# Editing a minibinder against a leucine-rich repeat protein

The target is a leucine-rich repeat domain-containing protein from Lachnospiraceae, possibly a single domain of it.

Target sequence: MSDQLNEIGDRAFFGCGSLDLLIIPDSVTKIGQDAFTGTNKQFIIQCSFGSYAEEYARKNKIKYQLV

Starting binder: QRPLNLKLDGPDISPDGNRLRTLVTLLRDDGSPREIVEVIIERVGKTFVVNVAVESDPSKSRRFELTGFSGTPIDKVFALNLTRIINAVAELLQ

The predicted pose of the binder on its target:
């Protein structure tokens, strides 16, 4: 994902029931409310160790993989 | 040059699943919107056509096709191609 993306807004992937994987780059430092609500049950965030996305996934109990 | 401050908003998907519209907003340092870029993805036969245009100046636009996604739901097509879409937005804003 481009290093130009800084924020994933509210409901950015809301109800995306076919979405099972998203790579979230280190440039993202803000993720809005309900951004991933309604995604696929197998949904996994791929992110870097120590990234905002890793912390977000851990706090919100979303499966993630370090890449 | 400094990175752009881009925010991805949530998409509107048509009831038939063949059209997706979303906005990518260029933010000022204080978080207010500076520019809005509209992204439209449409299923056309077995391909998807992406149109990206700056709302304040629609002559700043780009169109490209996404092949190899026949049978793929539009929400997944959008997510799988997000890097290419954001790069296209960034190019229009520079």
């Amino acid at each position: 994902m481009s290093d130009q993306l800084n924020e994933i807004g509210d409901r950015a992937f809301f109800g995306c029931g076919s979405l099972d994987l998203l790579i979230i780059p280190d440039s993202v430092t803000k993720i809005g409310q309900d951004a991933f609500t309604g995604t696929n049950k197998q949904f996994i965030i791929q992110c870097s160790f120590g990234s905002y996305a890793e912390e977000y996934a851990r706090k919100n109990k979303i499966k993630y993989q370090l890449v | 040059q400094r990175p752009l401050n881009l925010k991805l908003d949530g998409p509107d998907i048509s009831p038939d699943g063949n059209r997706l519209r979303t906005l990518v907003t260029l933010l000022r340092d204080d978080g207010s919107p500076r520019e809005i870029v509209e992204v439209i993805i449409e299923r056309v036969g077995k391909t998807f056509v992406v149109n990206v245009a700056v709302e304040s100046d629609p002559s700043k636009s780009r169109r490209f096709e996404l092949t190899g996604f026949s049978g793929t739901p539009i929400d997944k097509v959008f997510a799988l191609n997000l890097t290419r879409i954001i790069n296209a937005v960034a190019e229009l804003l520079q």

All structures and binding outcomes here are computed predictions, not laboratory measurements.

## 1. L8A

The starting binder is our first template, the best design so far. Its strand residue Leu8 makes backbone hydrogen bonds with target Glu7 and Gly9 and rests against Ala12 and Phe13. What does L8A do?

Prediction: Affinity falls sharply. Alanine keeps the backbone bonds but loses both nonpolar contacts, so strand pairing alone seems insufficient.

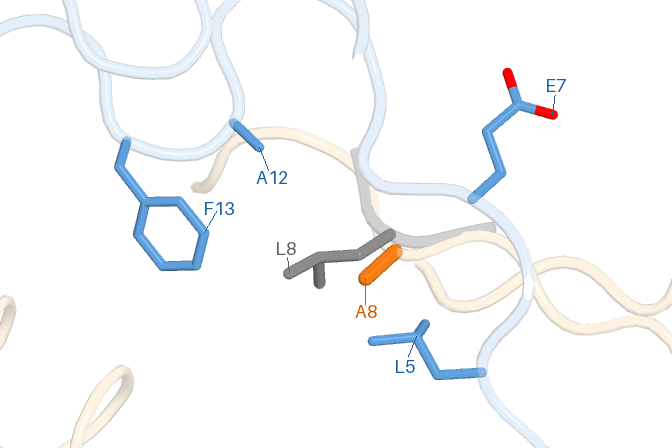
L8A near target Leu5, Glu7, Ala12 and Phe13, with the old side chain gray, the new one orange and target residues blue. Throughout, dashed lines are the polar contacts of just the one model drawn; the text counts only contacts that most of the models share.

## 2. P11W

Binder Pro11, in a loop, only grazes target Arg11 and Ala12. How does P11W fare?

Prediction: The variant binds more weakly. Tryptophan spreads from target Ala12 to Cys16 and hydrogen-bonds to the Ala12 backbone, but binder Asp75 loses packing against target Ser18. The large ring may disturb neighboring contacts.

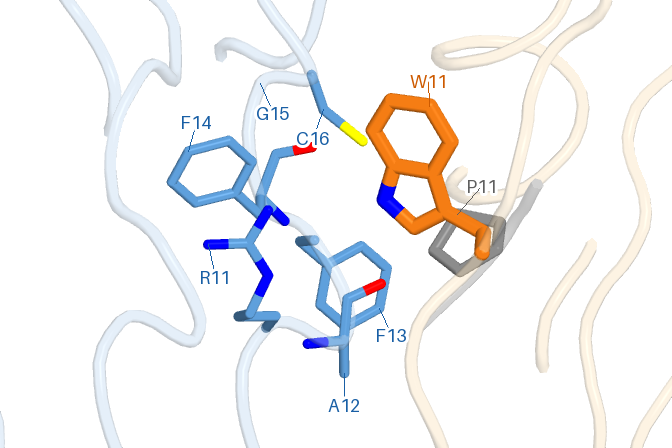
P11W beside target residues Arg11 through Cys16.

## 3. G10A

In the same binder loop, Gly10 brushes target Asp10, Arg11 and Ala12. What follows from G10A?

Prediction: Affinity rises, and this variant becomes the template. The added methyl group meets target Arg11, and alanine may also steady the loop.

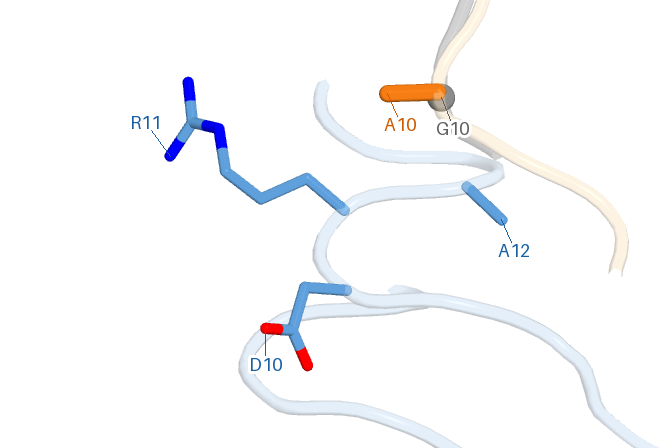
G10A with target Asp10, Arg11 and Ala12.

## 4. N5F, L6T, L27Y, K76I

Binder Asn5 touches target Asn6, while Leu6 lies against Gln4 and Leu5 and pairs with the Asn6 and Glu7 backbone. Binder Leu27 skims target Glu7, and Lys76 touches Ser18 and forms a salt bridge with Asp20. What if all four change?

Prediction: Binding is much weaker. Binder Phe5 adds contact with target Glu7, Thr6 keeps the pairing, Tyr27 finds no lasting partner, and Ile76 trades the salt bridge for contact with Leu19. No single edit can be blamed.

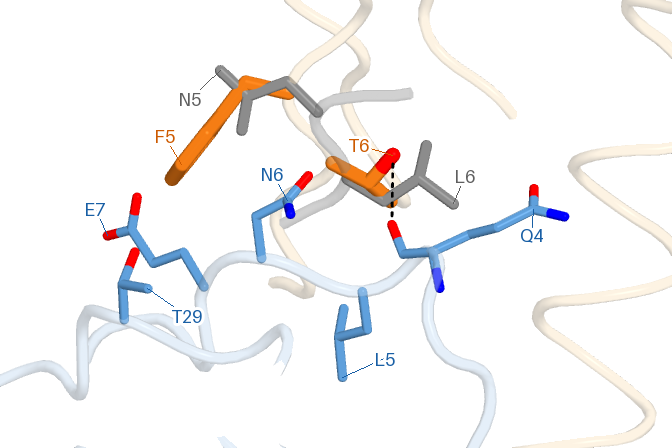
L6T and N5F near target Gln4, Leu5, Asn6 and Glu7.

## 5. L6Y

Binder Leu6 sits against target Gln4 and Leu5. What happens with the aromatic side chain of L6Y?

Prediction: Affinity falls steeply. Tyrosine still pairs through its backbone but loses target Leu5, and binder Leu4 lets go of Gln4. The ring probably fits this spot less well than leucine.

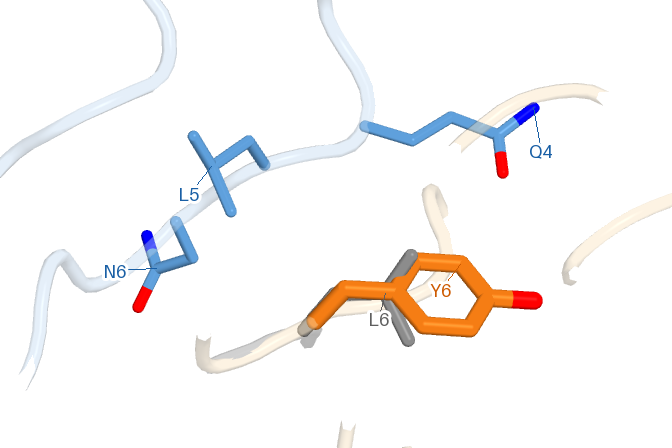
L6Y beside target Gln4, Leu5 and Asn6.

## 6. L4M

Binder Leu4, just before the strand, touches target Gln4 and bonds to it through the backbone. Does L4M matter?

Prediction: Affinity is essentially unchanged, and the template stays. Methionine keeps the hydrogen bond without the packing, suggesting that this packing contributes little.

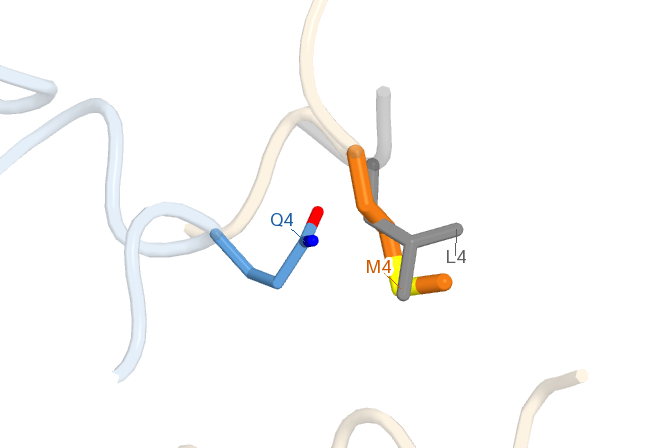
L4M next to target Gln4.

## 7. P11M

Binder Pro11 now rests against target Ala12. What does P11M bring?

Prediction: The variant binds more tightly and becomes the template. Methionine reaches target Phe13 and Cys16. Its slim, flexible chain may settle on this nonpolar patch more easily than tryptophan's rigid ring.

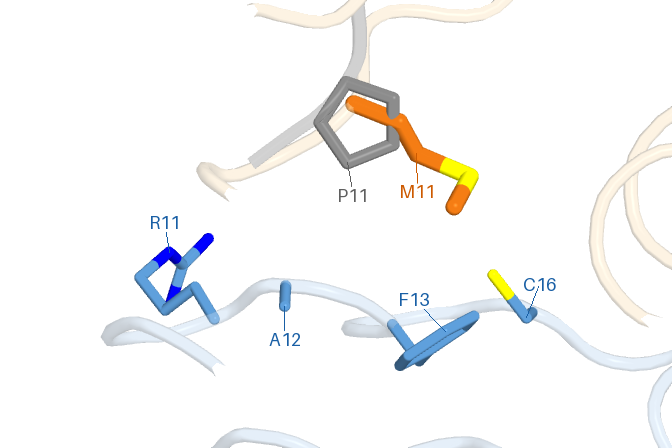
P11M with target Arg11, Ala12, Phe13 and Cys16.

## 8. L8R, L27I, K76I, A79E

Binder Leu8 covers target Ala12 and Phe13, Leu27 grazes Glu7, Lys76 pairs with Asp20, and Ala79 touches Leu19. How do these four replacements fare together?

Prediction: Affinity falls greatly. The binder cannot be placed reliably, so its new contacts are unknown. Charges at two nonpolar contacts are a plausible cause, though untested separately.

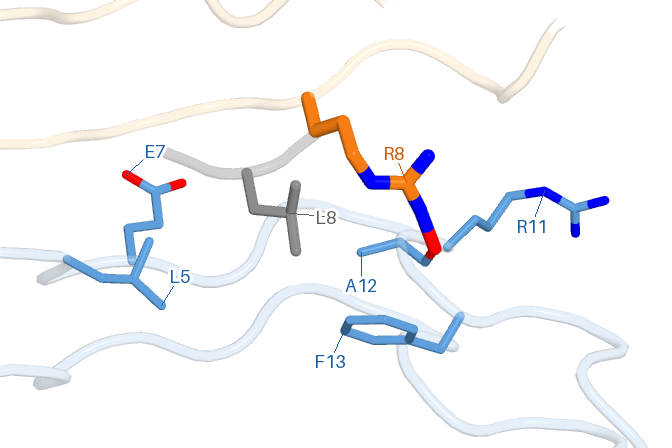
L8R with target Leu5, Glu7, Arg11, Ala12 and Phe13.

## 9. T83I

Thr83, on the binder's helix, touches target Met1. What comes of T83I?

Prediction: Affinity holds about level, so the edit is not kept. Isoleucine meets target Ser2 instead, apparently exchanging one peripheral contact for another.

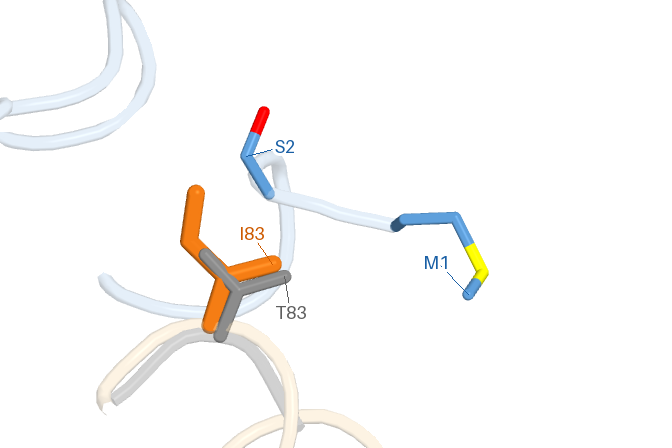
T83I near target Met1 and Ser2.

## 10. G71D

Binder loop residue Gly71 has no persistent partner on the target. Does the negative charge of G71D make a difference?

Prediction: Binding stays much the same, as aspartate also remains clear of the target. The template stands.

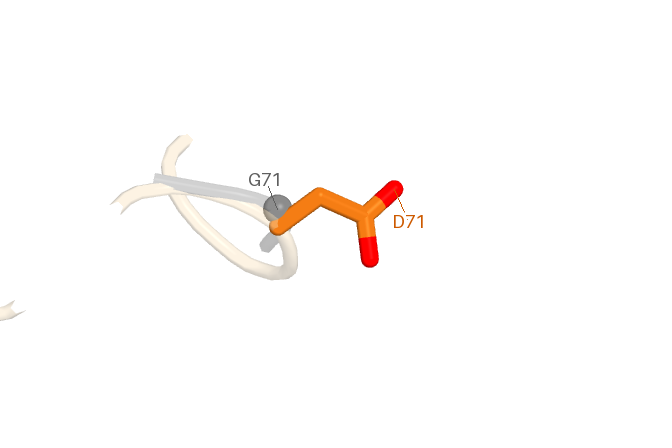
G71D, with no target residue close enough to draw.

## 11. L8M

Binder Leu8 lies against target Ala12 and Phe13. What about L8M, a nonpolar replacement of similar size?

Prediction: The variant binds more weakly. Methionine keeps the same partners, and binder Lys7 even gains a salt bridge with target Glu7. The contacts do not explain the loss; leucine's branched shape may simply fit better.

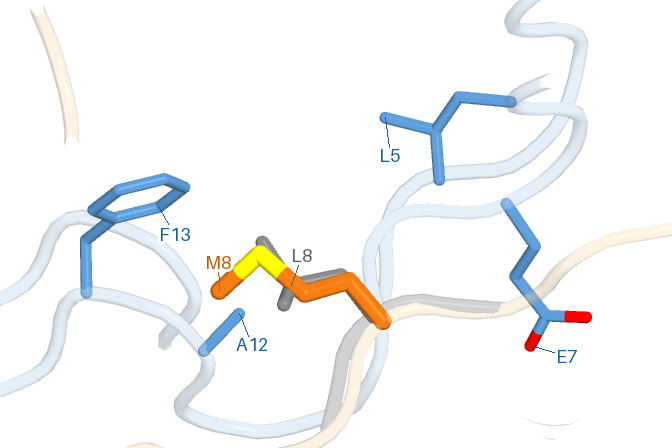
L8M among target Leu5, Glu7, Ala12 and Phe13.

## 12. D9G, D75E, K76Q, N87D

Binder Asp9 and Asn87 lightly touch target Ala12 and Ser2, respectively. On the binder's helix, Asp75 contacts target Cys16 and Ser18 and hydrogen-bonds to Gly17 and Ser18, while Lys76 forms its salt bridge with Asp20. What do these four edits do together?

Prediction: Affinity rises, and all four enter the template. The longer binder Glu75 extends to target Leu19, and Gln76 replaces the salt bridge with hydrogen bonds to the Asp20 and Leu21 backbone. Binder Gly9 and Asp87 remain marginal, while Leu6 and Met11 gain backbone bonds to target Gln4 and Ala12. Better backbone bonding may explain the gain, but no edit earns individual credit.

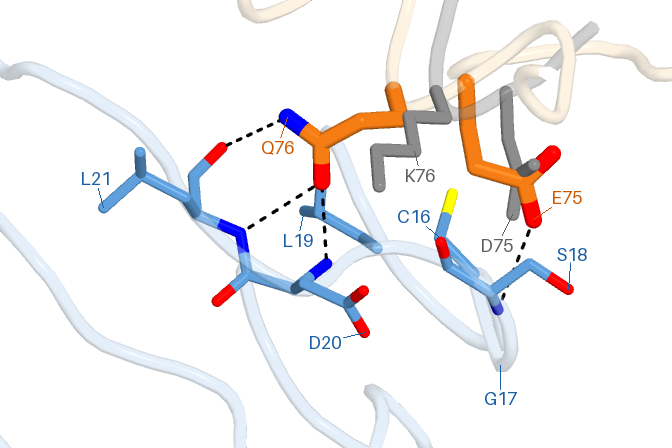
D75E and K76Q along target residues Cys16 through Leu21.

## 13. A79L

Binder Ala79, on the helix, now just brushes target Leu19, Leu21 and Leu22. How does a larger nonpolar side chain, A79L, fare there?

Prediction: Binding is far weaker. Leucine reaches target Phe13 and Leu19, but the newly gained backbone bonds to Gln4 and Ala12 disappear. The bulk probably shifts the binder out of its previous fit.

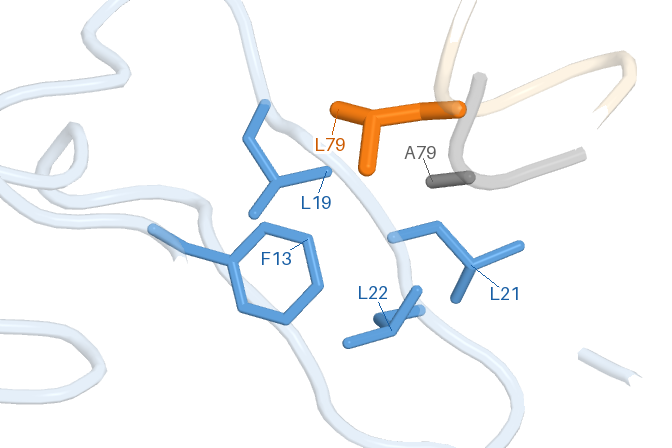
A79L facing target Phe13, Leu19, Leu21 and Leu22.

## 14. A10V

Binder Ala10 leans on target Arg11. What does A10V change?

Prediction: Affinity hardly moves, and alanine stays. Valine touches the same residue, so its extra carbons seem to add nothing.

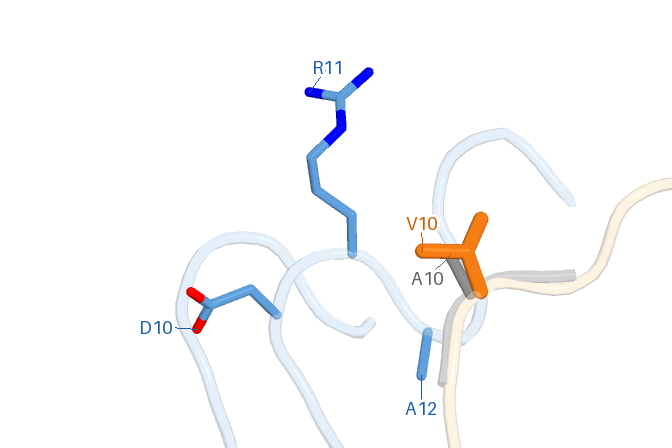
A10V beside target Asp10, Arg11 and Ala12.

## 15. L4N, L8F, A10G, P73I

Binder Leu4 holds target Gln4, Leu8 meets Phe13, Ala10 touches Arg11, and Pro73 rests on Ser18. What is the combined effect of replacing them?

Prediction: Affinity falls heavily. Binder Phe8 contacts target Ala12 and Phe13, and Ile73 keeps Ser18, but Asn4 and Gly10 only graze their partners. Undoing the helpful G10A edit may contribute, though the causes cannot be separated.

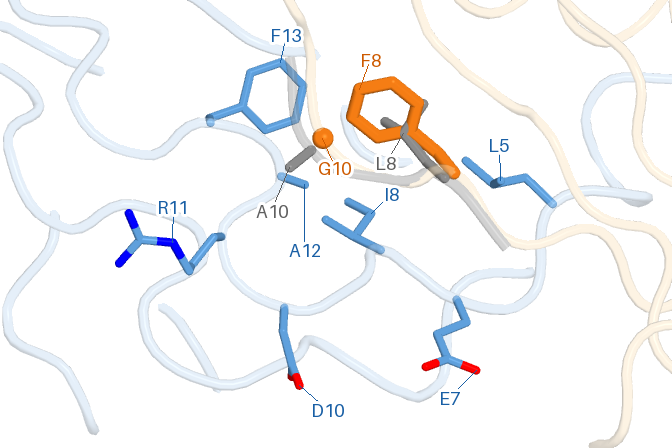
L8F and A10G near target Glu7, Arg11, Ala12 and Phe13.

## 16. P3E, L6I, L8K, L82F

Binder Pro3 skims target Asp3 and Gln4, Leu6 and Leu82 both touch target Leu5, and Leu8 meets Phe13. Where do these four edits lead?

Prediction: The variant binds much more weakly. Binder Glu3 has no steady partner, Ile6 loses the backbone bond to target Gln4, Lys8 bonds to the Ala12 backbone, and Phe82 adds Leu22. Binder Met11 also loses target Cys16. Lysine's charge beside target Phe13 may be costly, but it is not tested alone.

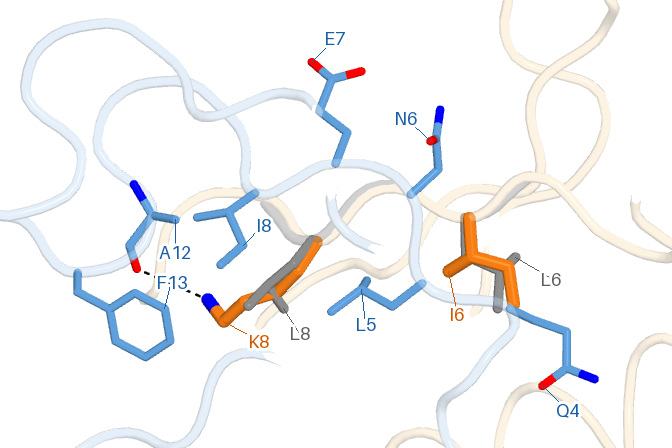
L6I and L8K near target Gln4, Leu5, Ala12 and Phe13.

## 17. D87S

Binder Asp87 makes only glancing contact with target Ser2. What happens with D87S?

Prediction: Affinity is about the same, and the template stays. Serine makes no lasting contact, suggesting that the aspartate matters little.

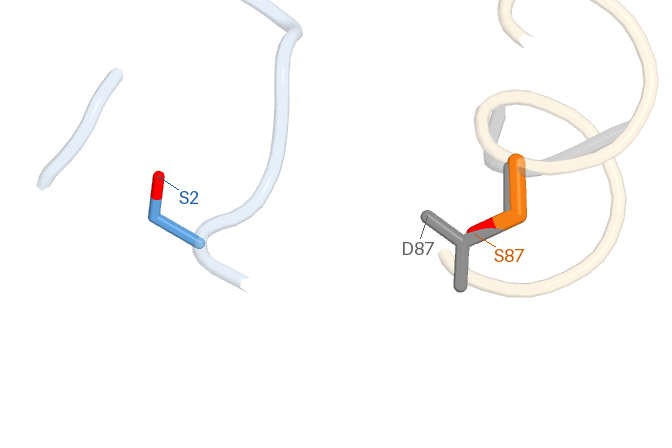
D87S near target Ser2.

## What the predictions favor

The best design is variant 12, carrying D9G, G10A, P11M, D75E, K76Q and N87D. Its interface is modelled with confidence, and it is predicted to bind far more tightly than the starting binder.

Final binder: QRPLNLKLGAMDISPDGNRLRTLVTLLRDDGSPREIVEVIIERVGKTFVVNVAVESDPSKSRRFELTGFSGTPIEQVFALNLTRIIDAVAELLQ

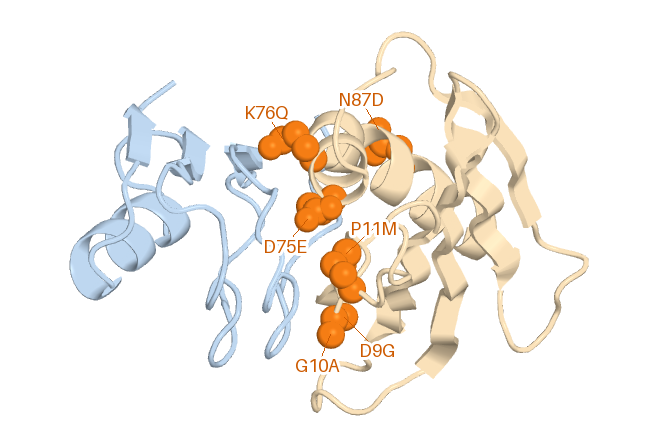
The final complex, with the target pale blue, the binder pale orange and side chains that differ from the start as orange spheres.

The predictions favor a binder strand that pairs with the target backbone between Gln4 and Gly9, with leucine at binder positions 6 and 8 covering target Leu5 and Phe13. In the following loop, they favor alanine or valine at position 10 against target Arg11, and flexible, nonpolar methionine at 11 against Phe13 and Cys16.

On the binder's helix, Phe78 adds cover for target Phe13, and Leu82 and Ile86 for Leu5. Polar Glu75 and Gln76 bond to the target backbone between Ser18 and Leu21, though they are favored only as part of a group of edits. Binder position 79 does best kept small, while 4, 71, 83 and 87 tolerate the single edits tried.

The changes to avoid are replacing leucine at binder position 6 or 8, placing tryptophan at 11, and crowding 79. Extra contacts do not raise predicted affinity reliably, particularly when existing ones are lost in exchange.